# Side-chain changes in a minibinder against an AsnC family regulator

Target, a bacterial AsnC family transcriptional regulator (possibly a single domain): MPPWEFITNHGAVLIMVFQHPKITGREISQQIGITERAVLRIVADLDDAGYIARTKEGRTNTYTVNQDLPLPGPILKDVAVGDLLDVLKIGSPDFATND

Starting design, an 80-residue minibinder: SSEEKMAKQMANLVIKVVRHAKRKGESYKKLKKKALALFYLFRDPEKMVRETIKQLEKIDSEDAKIAKKVLKEVLEIMEQ

Co-folded model of the target and the binder:
């Protein structure tokens, strides 16, 4: 389990929906230790900025991450979200207890 | 400590990223940018870079030396 206390809440939510596309807001709330309302705000922020999209299938949301968007700011402008997420996939065993 | 455990995980991760970059022929500039982006996920990026460098200093390998060089340059960017 990643130590979420060291990672920003927006980063943590992005990582979790990338790794678990069908994760619920309640499950994210329980993992990170923030309120479900705060999770919903972060999901809305990421959605509004175009970093994630939600597809509803019955009572289940499936998240996708727009990996083509650049990371914000002038220093990171030539690094795509997908480049960052690929780095995290390389370290998947380091962020997972059962790998 | 919890922070020390995280820094050890990050040291191992950066070493793997270095190895991956070598295999894929990624430029050093791209490797540095990826490392910078990775550490900006943290609430205190500079501190986590410093703690990770400390862990890398304990590892005697070529890839750890490259990882350490990358992170020292990343820290310089953060301190500007």
């Amino acid at each position: 389990m990643p130590p979420w206390e060291f990672i920003t809440n927006h980063g943590a939510v992005l990582i979790m929906v990338f790794q678990h596309p069908k994760i619920t807001g309640r499950e994210i709330s329980q993992q990170i230790g923030i309120t479900e309302r705060a999770v919903l705000r972060i999901v809305a922020d990421l959605d509004d900025a175009g970093y994630i999209a939600r597809t509803k299938e019955g009572r289940t949301n499936t998240y996708t991450v727009n990996q083509d968007l650049p990371l914000p700011g002038p220093i990171l402008k030539d690094v795509a979200v997908g480049d960052l997420l690929d780095v995290l996939k390389i370290g998947s065993p380091d962020f997972a207890t059962n790998d | 400590s919890s922070e020390e455990k995280m820094a050890k995980q990050m040291a191992n991760l950066v070493i793997k990223v270095v190895r991956h970059a070598k295999r894929k022929g990624e430029s050093y500039k791209k490797l540095k940018k990826k490392a910078l982006a990775l550490f900006y996920l943290f609430r205190d990026p500079e501190k986590m870079v410093r703690e990770t460098i400390k862990q890398l200093e304990k590892i005697d390998s070529e890839d750890a030396k490259i990882a350490k060089k990358v992170l020292k340059e990343v820290l310089e960017i953060m301190e500007q």

The site combined the target's N-terminal stretch, P3 to N9, with a largely hydrophobic surface that included L76, V79, L84, V87 and F95 and was flanked by D78 and D83. The binder met it mainly through its first two helices and the loop following the second. All structures and binding outcomes described here were computed, not measured.

Each variant was made from, and compared with, the best design so far. Every change refers to a binder residue.

## 1. R43→E

After R43→E, the predicted affinity was about the same. In the binder's loop, arginine had hydrogen-bonded to target N9 and the backbone of E5 and I7. Glutamate lost these bonds but kept a backbone-to-backbone bond with target F6 and contact with T8, suggesting that the arginine side chain was dispensable.

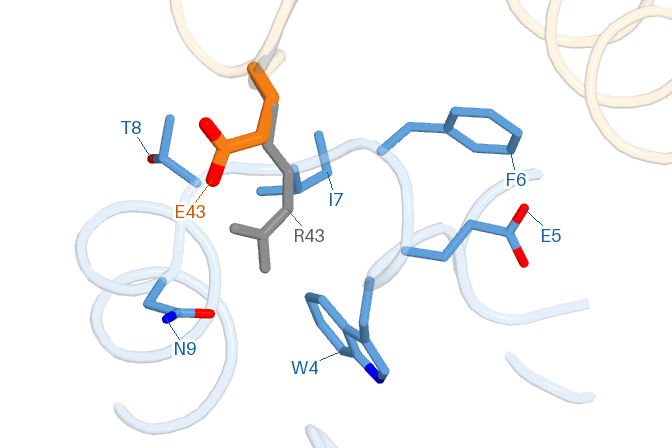
R43→E beside target E5, F6, I7, T8 and N9, with the old side chain gray, the new one orange and target residues blue. Throughout, dashed lines are the polar contacts of just the one model drawn; the text goes by what most predictions agree on, which may be fewer bonds.

## 2. F42→Q

F42→Q was modelled as a strongly affinity-reducing change. The loop phenylalanine had rested against target F6 and I7, whereas glutamine found no stable partner. The binder shifted, and its L41 lost a backbone hydrogen bond to target T8. A hydrophobic side chain here probably anchored the loop.

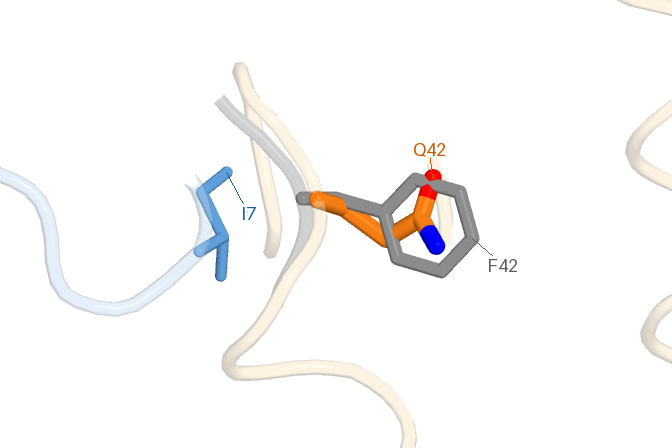
F42→Q near target I7, with the earlier binder superimposed on the variant's pose.

## 3. A37→T

A37→T appeared highly detrimental to predicted binding. This alanine in helix 2 had only grazed target L71, L76, V79 and L84, and the variant could not be placed with confidence. A branched, partly polar side chain may have fitted poorly among these hydrophobic residues.

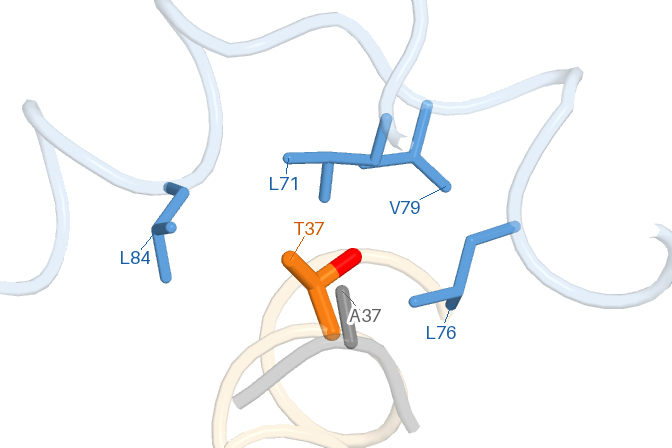
A37→T with target L71, L76, V79 and L84.

## 4. M6→F

After M6→F, the predicted affinity was higher, and the variant became the best design so far. In helix 1, phenylalanine kept methionine's contacts with target P3 and F6 but lost F95. Further along, binder L13 gained target V87 and I90, and binder V17 also reached I90, although binder L36 left target I75 and L76. The ring may have suited its proline and aromatic neighbours, or seated the helix better.

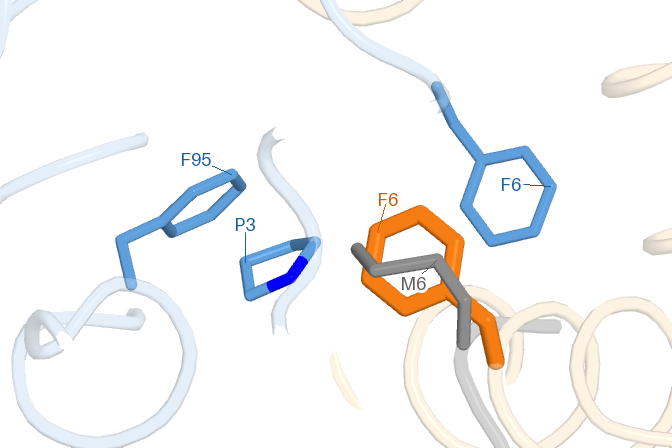
M6→F with target P3, F6 and F95.

## 5. F42→V + R43→K

F42→V + R43→K was affinity-reducing in the model. Valine only brushed target F6, I7 and T8. Lysine kept much of arginine's contact but lost the hydrogen bonds to target I7 and N9. Since position 43 had tolerated glutamate, the shorter side chain at 42 was the likelier cause, though it was not tested alone.

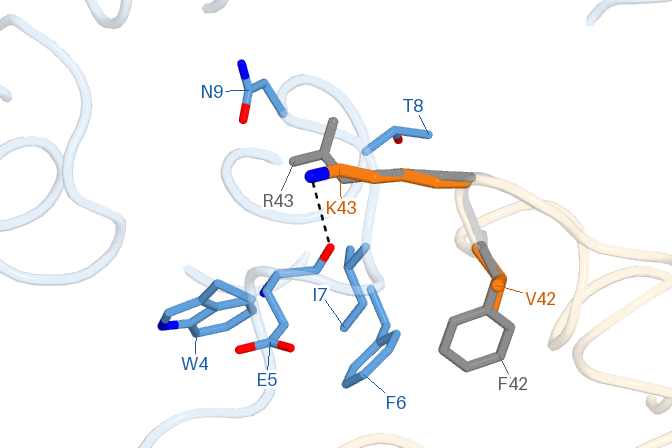
F42→V + R43→K beside target residues W4 to N9.

## 6. E3→Q + R43→Y

E3→Q + R43→Y appeared very harmful to modelled binding. Glutamine in helix 1 touched target F6 as glutamate had. Tyrosine lay along target F6, I7 and T8 without arginine's side-chain hydrogen bonds. Elsewhere, binder L13, K33 and M48 lost target F95, D78 and F6, respectively. The ring may have disturbed the fit, but neither change could be singled out.

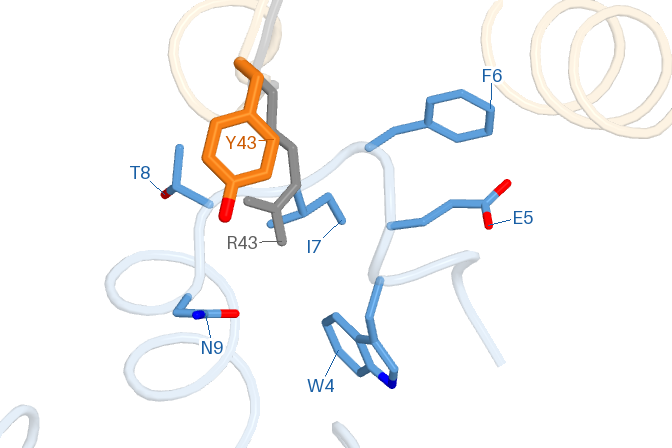
R43→Y beside target residues W4 to N9.

## 7. K34→M + Y40→A

After K34→M + Y40→A, the computed affinity rose, and both helix 2 changes were carried forward with M6→F. Methionine retained contact with target D83 and V87 but gave up lysine's salt bridge to D86, which binder K30 took over. Alanine kept target L76 and lost I75, while binder L36 gained target L76 and V79. An uncharged chain beside the valine and less bulk at 40 may have let the helix settle, although their contributions were not separated.

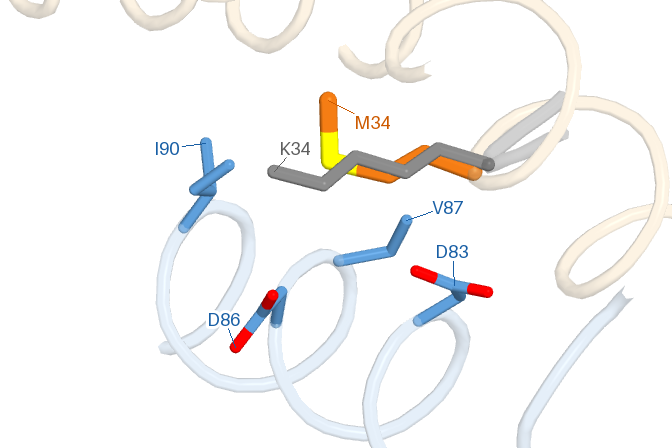
K34→M with target D83, D86, V87 and I90.

## 8. F6→N + M34→S

F6→N + M34→S was predicted to reduce affinity sharply. Asparagine still reached target P3 and F6, but serine lost target D83 and scarcely met V87. Binder K30 also lost its salt bridges to target D83 and D86. Both changes put smaller, polar side chains against hydrophobic partners, so either could have been responsible.

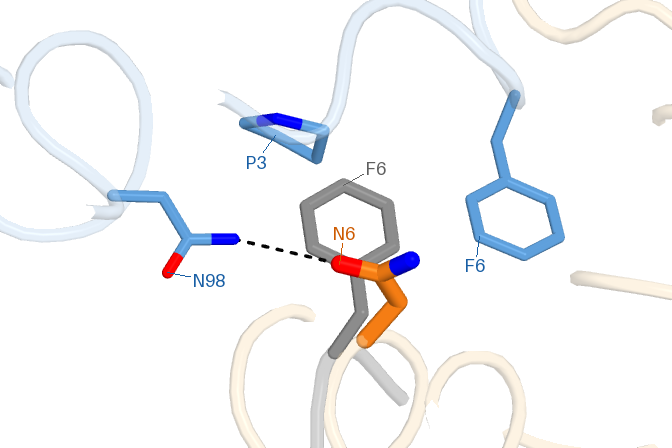
F6→N with target P3, F6 and N98.

## 9. L41→S + R43→V

L41→S + R43→V appeared severely detrimental to computed binding. At the end of helix 2, leucine had contacted target G11, I15 and L84; serine retained only the backbone-to-backbone bond with T8. Valine stayed against target F6, I7 and T8 but lacked arginine's side-chain hydrogen bonds. Losing leucine's hydrophobic contacts was a plausible cause, though the pairing left this unproven.

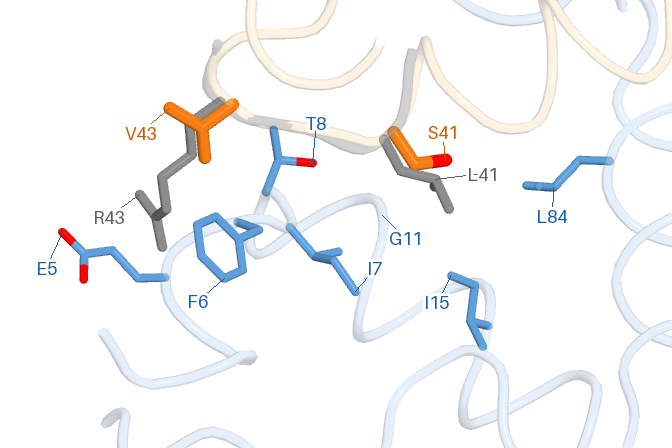
L41→S + R43→V with target E5, F6, I7, T8, G11, I15 and L84.

## 10. F6→M + R43→K

After F6→M + R43→K, the predicted affinity was essentially unchanged, and neither change was kept. Methionine met target P3 and F6, as phenylalanine had. Lysine preserved the hydrogen bonds to target E5 and F6 while losing those to I7 and N9. Phenylalanine's earlier advantage at binder position 6 may therefore have depended on the surrounding sequence.

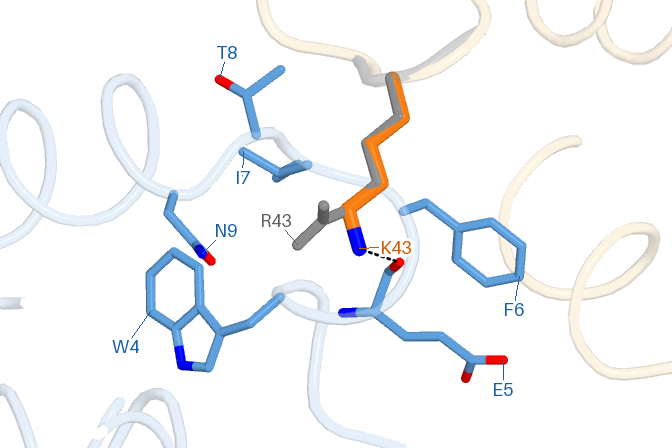
R43→K beside target residues W4 to N9.

## 11. E3→K + L13→D

E3→K + L13→D was a strongly affinity-reducing pair in the model. Lysine maintained the contact with target F6. Aspartate, in the middle of helix 1, exchanged leucine's partners, target V87 and F95, for G91 and S92. Binder K16 and K30 lost salt bridges to target D94 and D86. A carboxylate probably suited this hydrophobic, acid-bordered patch poorly, although a contribution from position 3 remained possible.

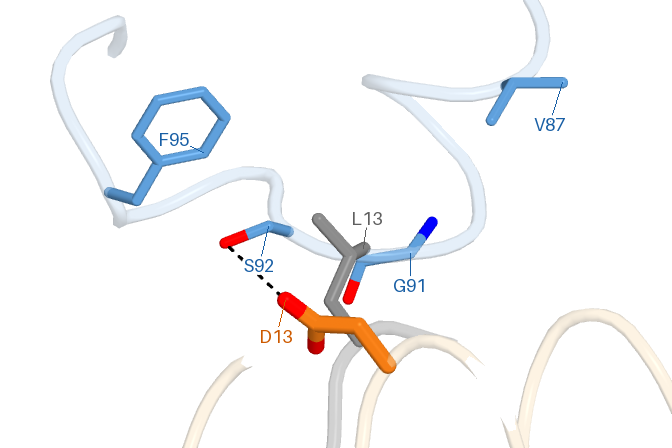
L13→D with target V87, G91, S92 and F95.

## 12. M34→L

M34→L appeared markedly detrimental to predicted binding. Leucine touched target D83 and V87 just as methionine had, and the only contact lost was the salt bridge from binder K30 to target D86. The contacts did not readily explain so large an effect; leucine's branching may have fitted less well than a flexible, unbranched chain.

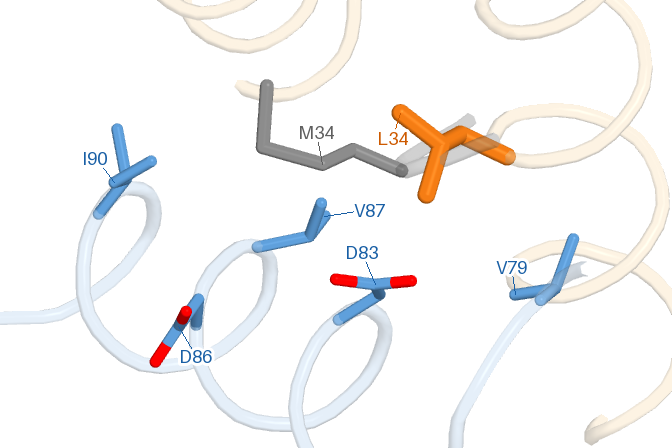
M34→L with target V79, D83, D86, V87 and I90.

## 13. F6→L + L41→I

After F6→L + L41→I, the modelled affinity stayed about level, and the pair was not retained. Leucine at 6 preserved contact with target P3 and F6. Isoleucine at 41 kept target L84 and the backbone-to-backbone bond with T8, trading G11 and I15 for I7. Both positions seemed to accept another sizeable hydrophobic residue.

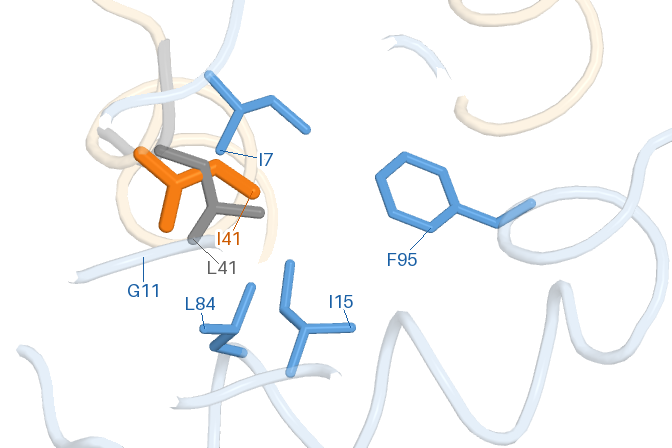
L41→I with target I7, G11, I15, L84 and F95.

## 14. M34→Y + A37→M

M34→Y + A37→M was computed to be strongly affinity-reducing. Binder M34 had lain against target D83 and V87, and binder A37 against D83 and L84. With both enlarged, no reliable binding arrangement emerged. Crowding of helix 2 was a reasonable inference, consistent with A37→T, but either change might have sufficed.

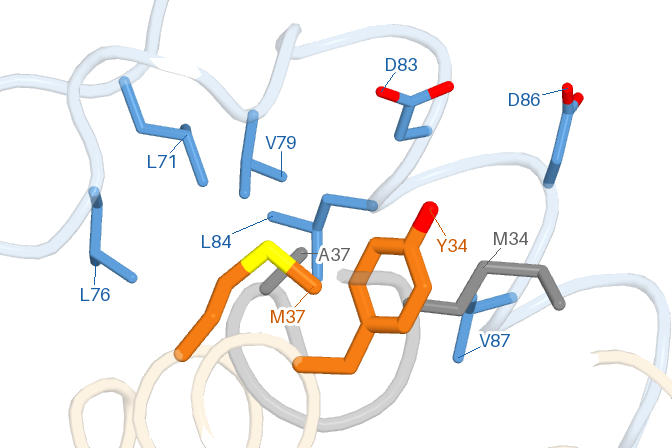
M34→Y + A37→M with target L76, V79, D83, L84, D86 and V87.

## 15. K33→H

K33→H appeared inconsequential for predicted binding and was not kept. In helix 2, histidine reproduced lysine's hydrogen bond to the backbone of target D78 and its contacts with D78 and V79. A full positive charge seemed unnecessary here, despite the neighbouring aspartate.

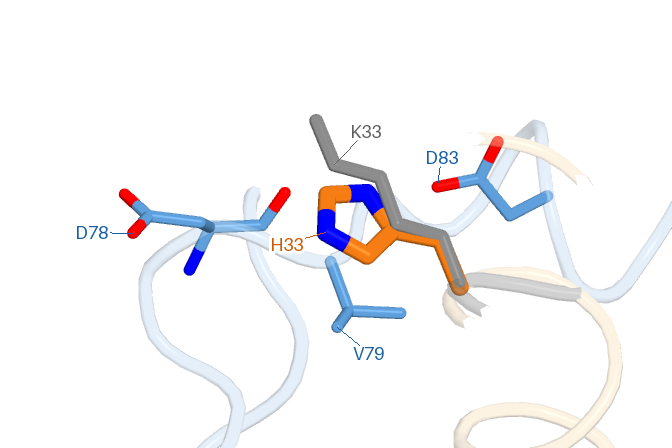
K33→H with target D78, V79 and D83.

## 16. L36→V

After L36→V, the predicted affinity was lower. Both side chains reached from helix 2 to target L76 and V79, so a change of partners did not explain the decline. Valine may have covered them less fully, and its β-branching is also less favorable in a helix.

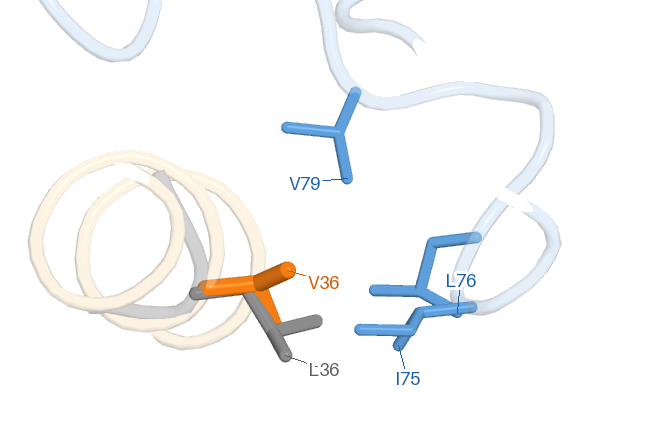
L36→V with target I75, L76 and V79.

## 17. E3→Y + R43→N

E3→Y + R43→N was affinity-neutral in the model and was not carried forward. Tyrosine retained the contact with target F6. Asparagine hydrogen-bonded to the backbone of target E5 and still touched T8, but lost I7 and N9. The backbone-to-backbone bond with target F6 persisted, and both binder positions appeared fairly permissive.

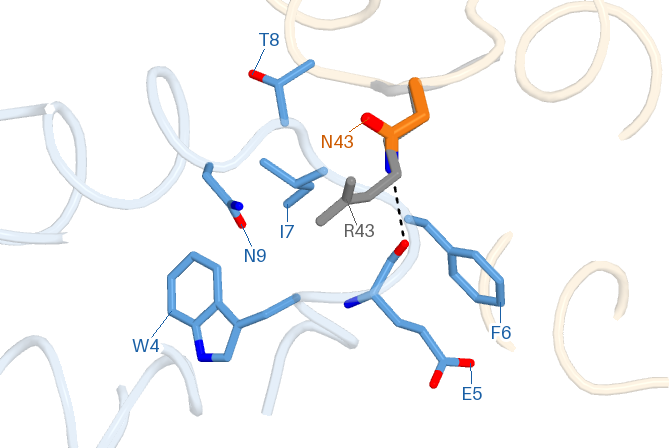
R43→N beside target residues W4 to N9.

## 18. E3→D + F42→L

E3→D + F42→L appeared to matter little for computed binding, and neither change was adopted. Aspartate only skimmed target F6, while leucine lost that residue but held I7. Set beside the glutamine and valine variants, this suggested that position 42 needed hydrophobic reach more than an aromatic ring.

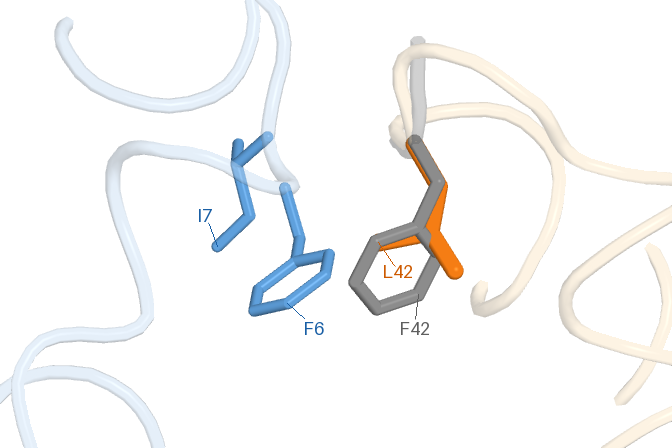
F42→L with target F6 and I7.

## The resulting design and what the target favors

The best design overall came from variant 7. It carried M6→F + K34→M + Y40→A and was predicted to bind far better than the starting design, with a confidently modelled interface.

Final design: SSEEKFAKQMANLVIKVVRHAKRKGESYKKLKKMALALFALFRDPEKMVRETIKQLEKIDSEDAKIAKKVLKEVLEIMEQ

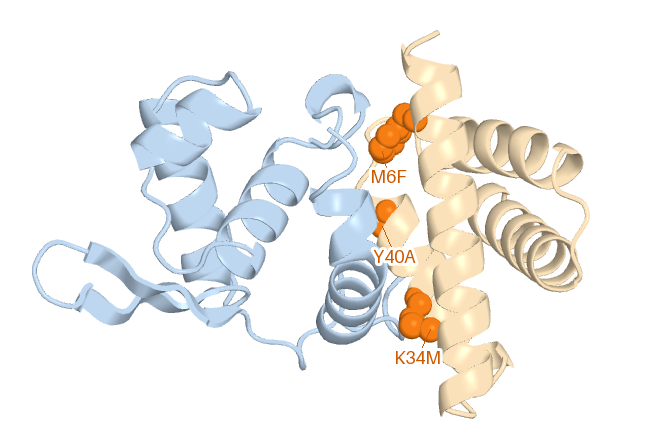
The final complex, with the target pale blue, the binder pale orange and the side chains that differ from the start shown as orange spheres.

The predictions favored a hydrophobic binder face with closely matched side-chain sizes. Helix 2 did best with methionine at 34 against target V87, leucine at 36 against L76 and V79, and alanine at 37 beside L84. Alanine at 40 was favored in combination with M34. Leucine or isoleucine suited binder position 41, near target L84, and phenylalanine or leucine suited 42, against target I7. In helix 1, the models favored a large hydrophobic residue at 6 facing target P3 and F6, and leucine at 13 facing V87 and F95.

At the edges, binder K30 paired with target D83 and D86, and binder K16 with D94, though neither lysine was itself varied. Binder positions 3, 33 and 43 tolerated some substitutions, and position 43 kept its backbone bond to target F6 with every side chain tried there.

The predictions argued against enlarging binder A37, shortening L36, replacing M34 even with leucine, and putting glutamine at 42. With less certainty, because the changes came in pairs, they also disfavored small polar or acidic residues at 6, 13, 34 and 41, valine at 42, and tyrosine at 43.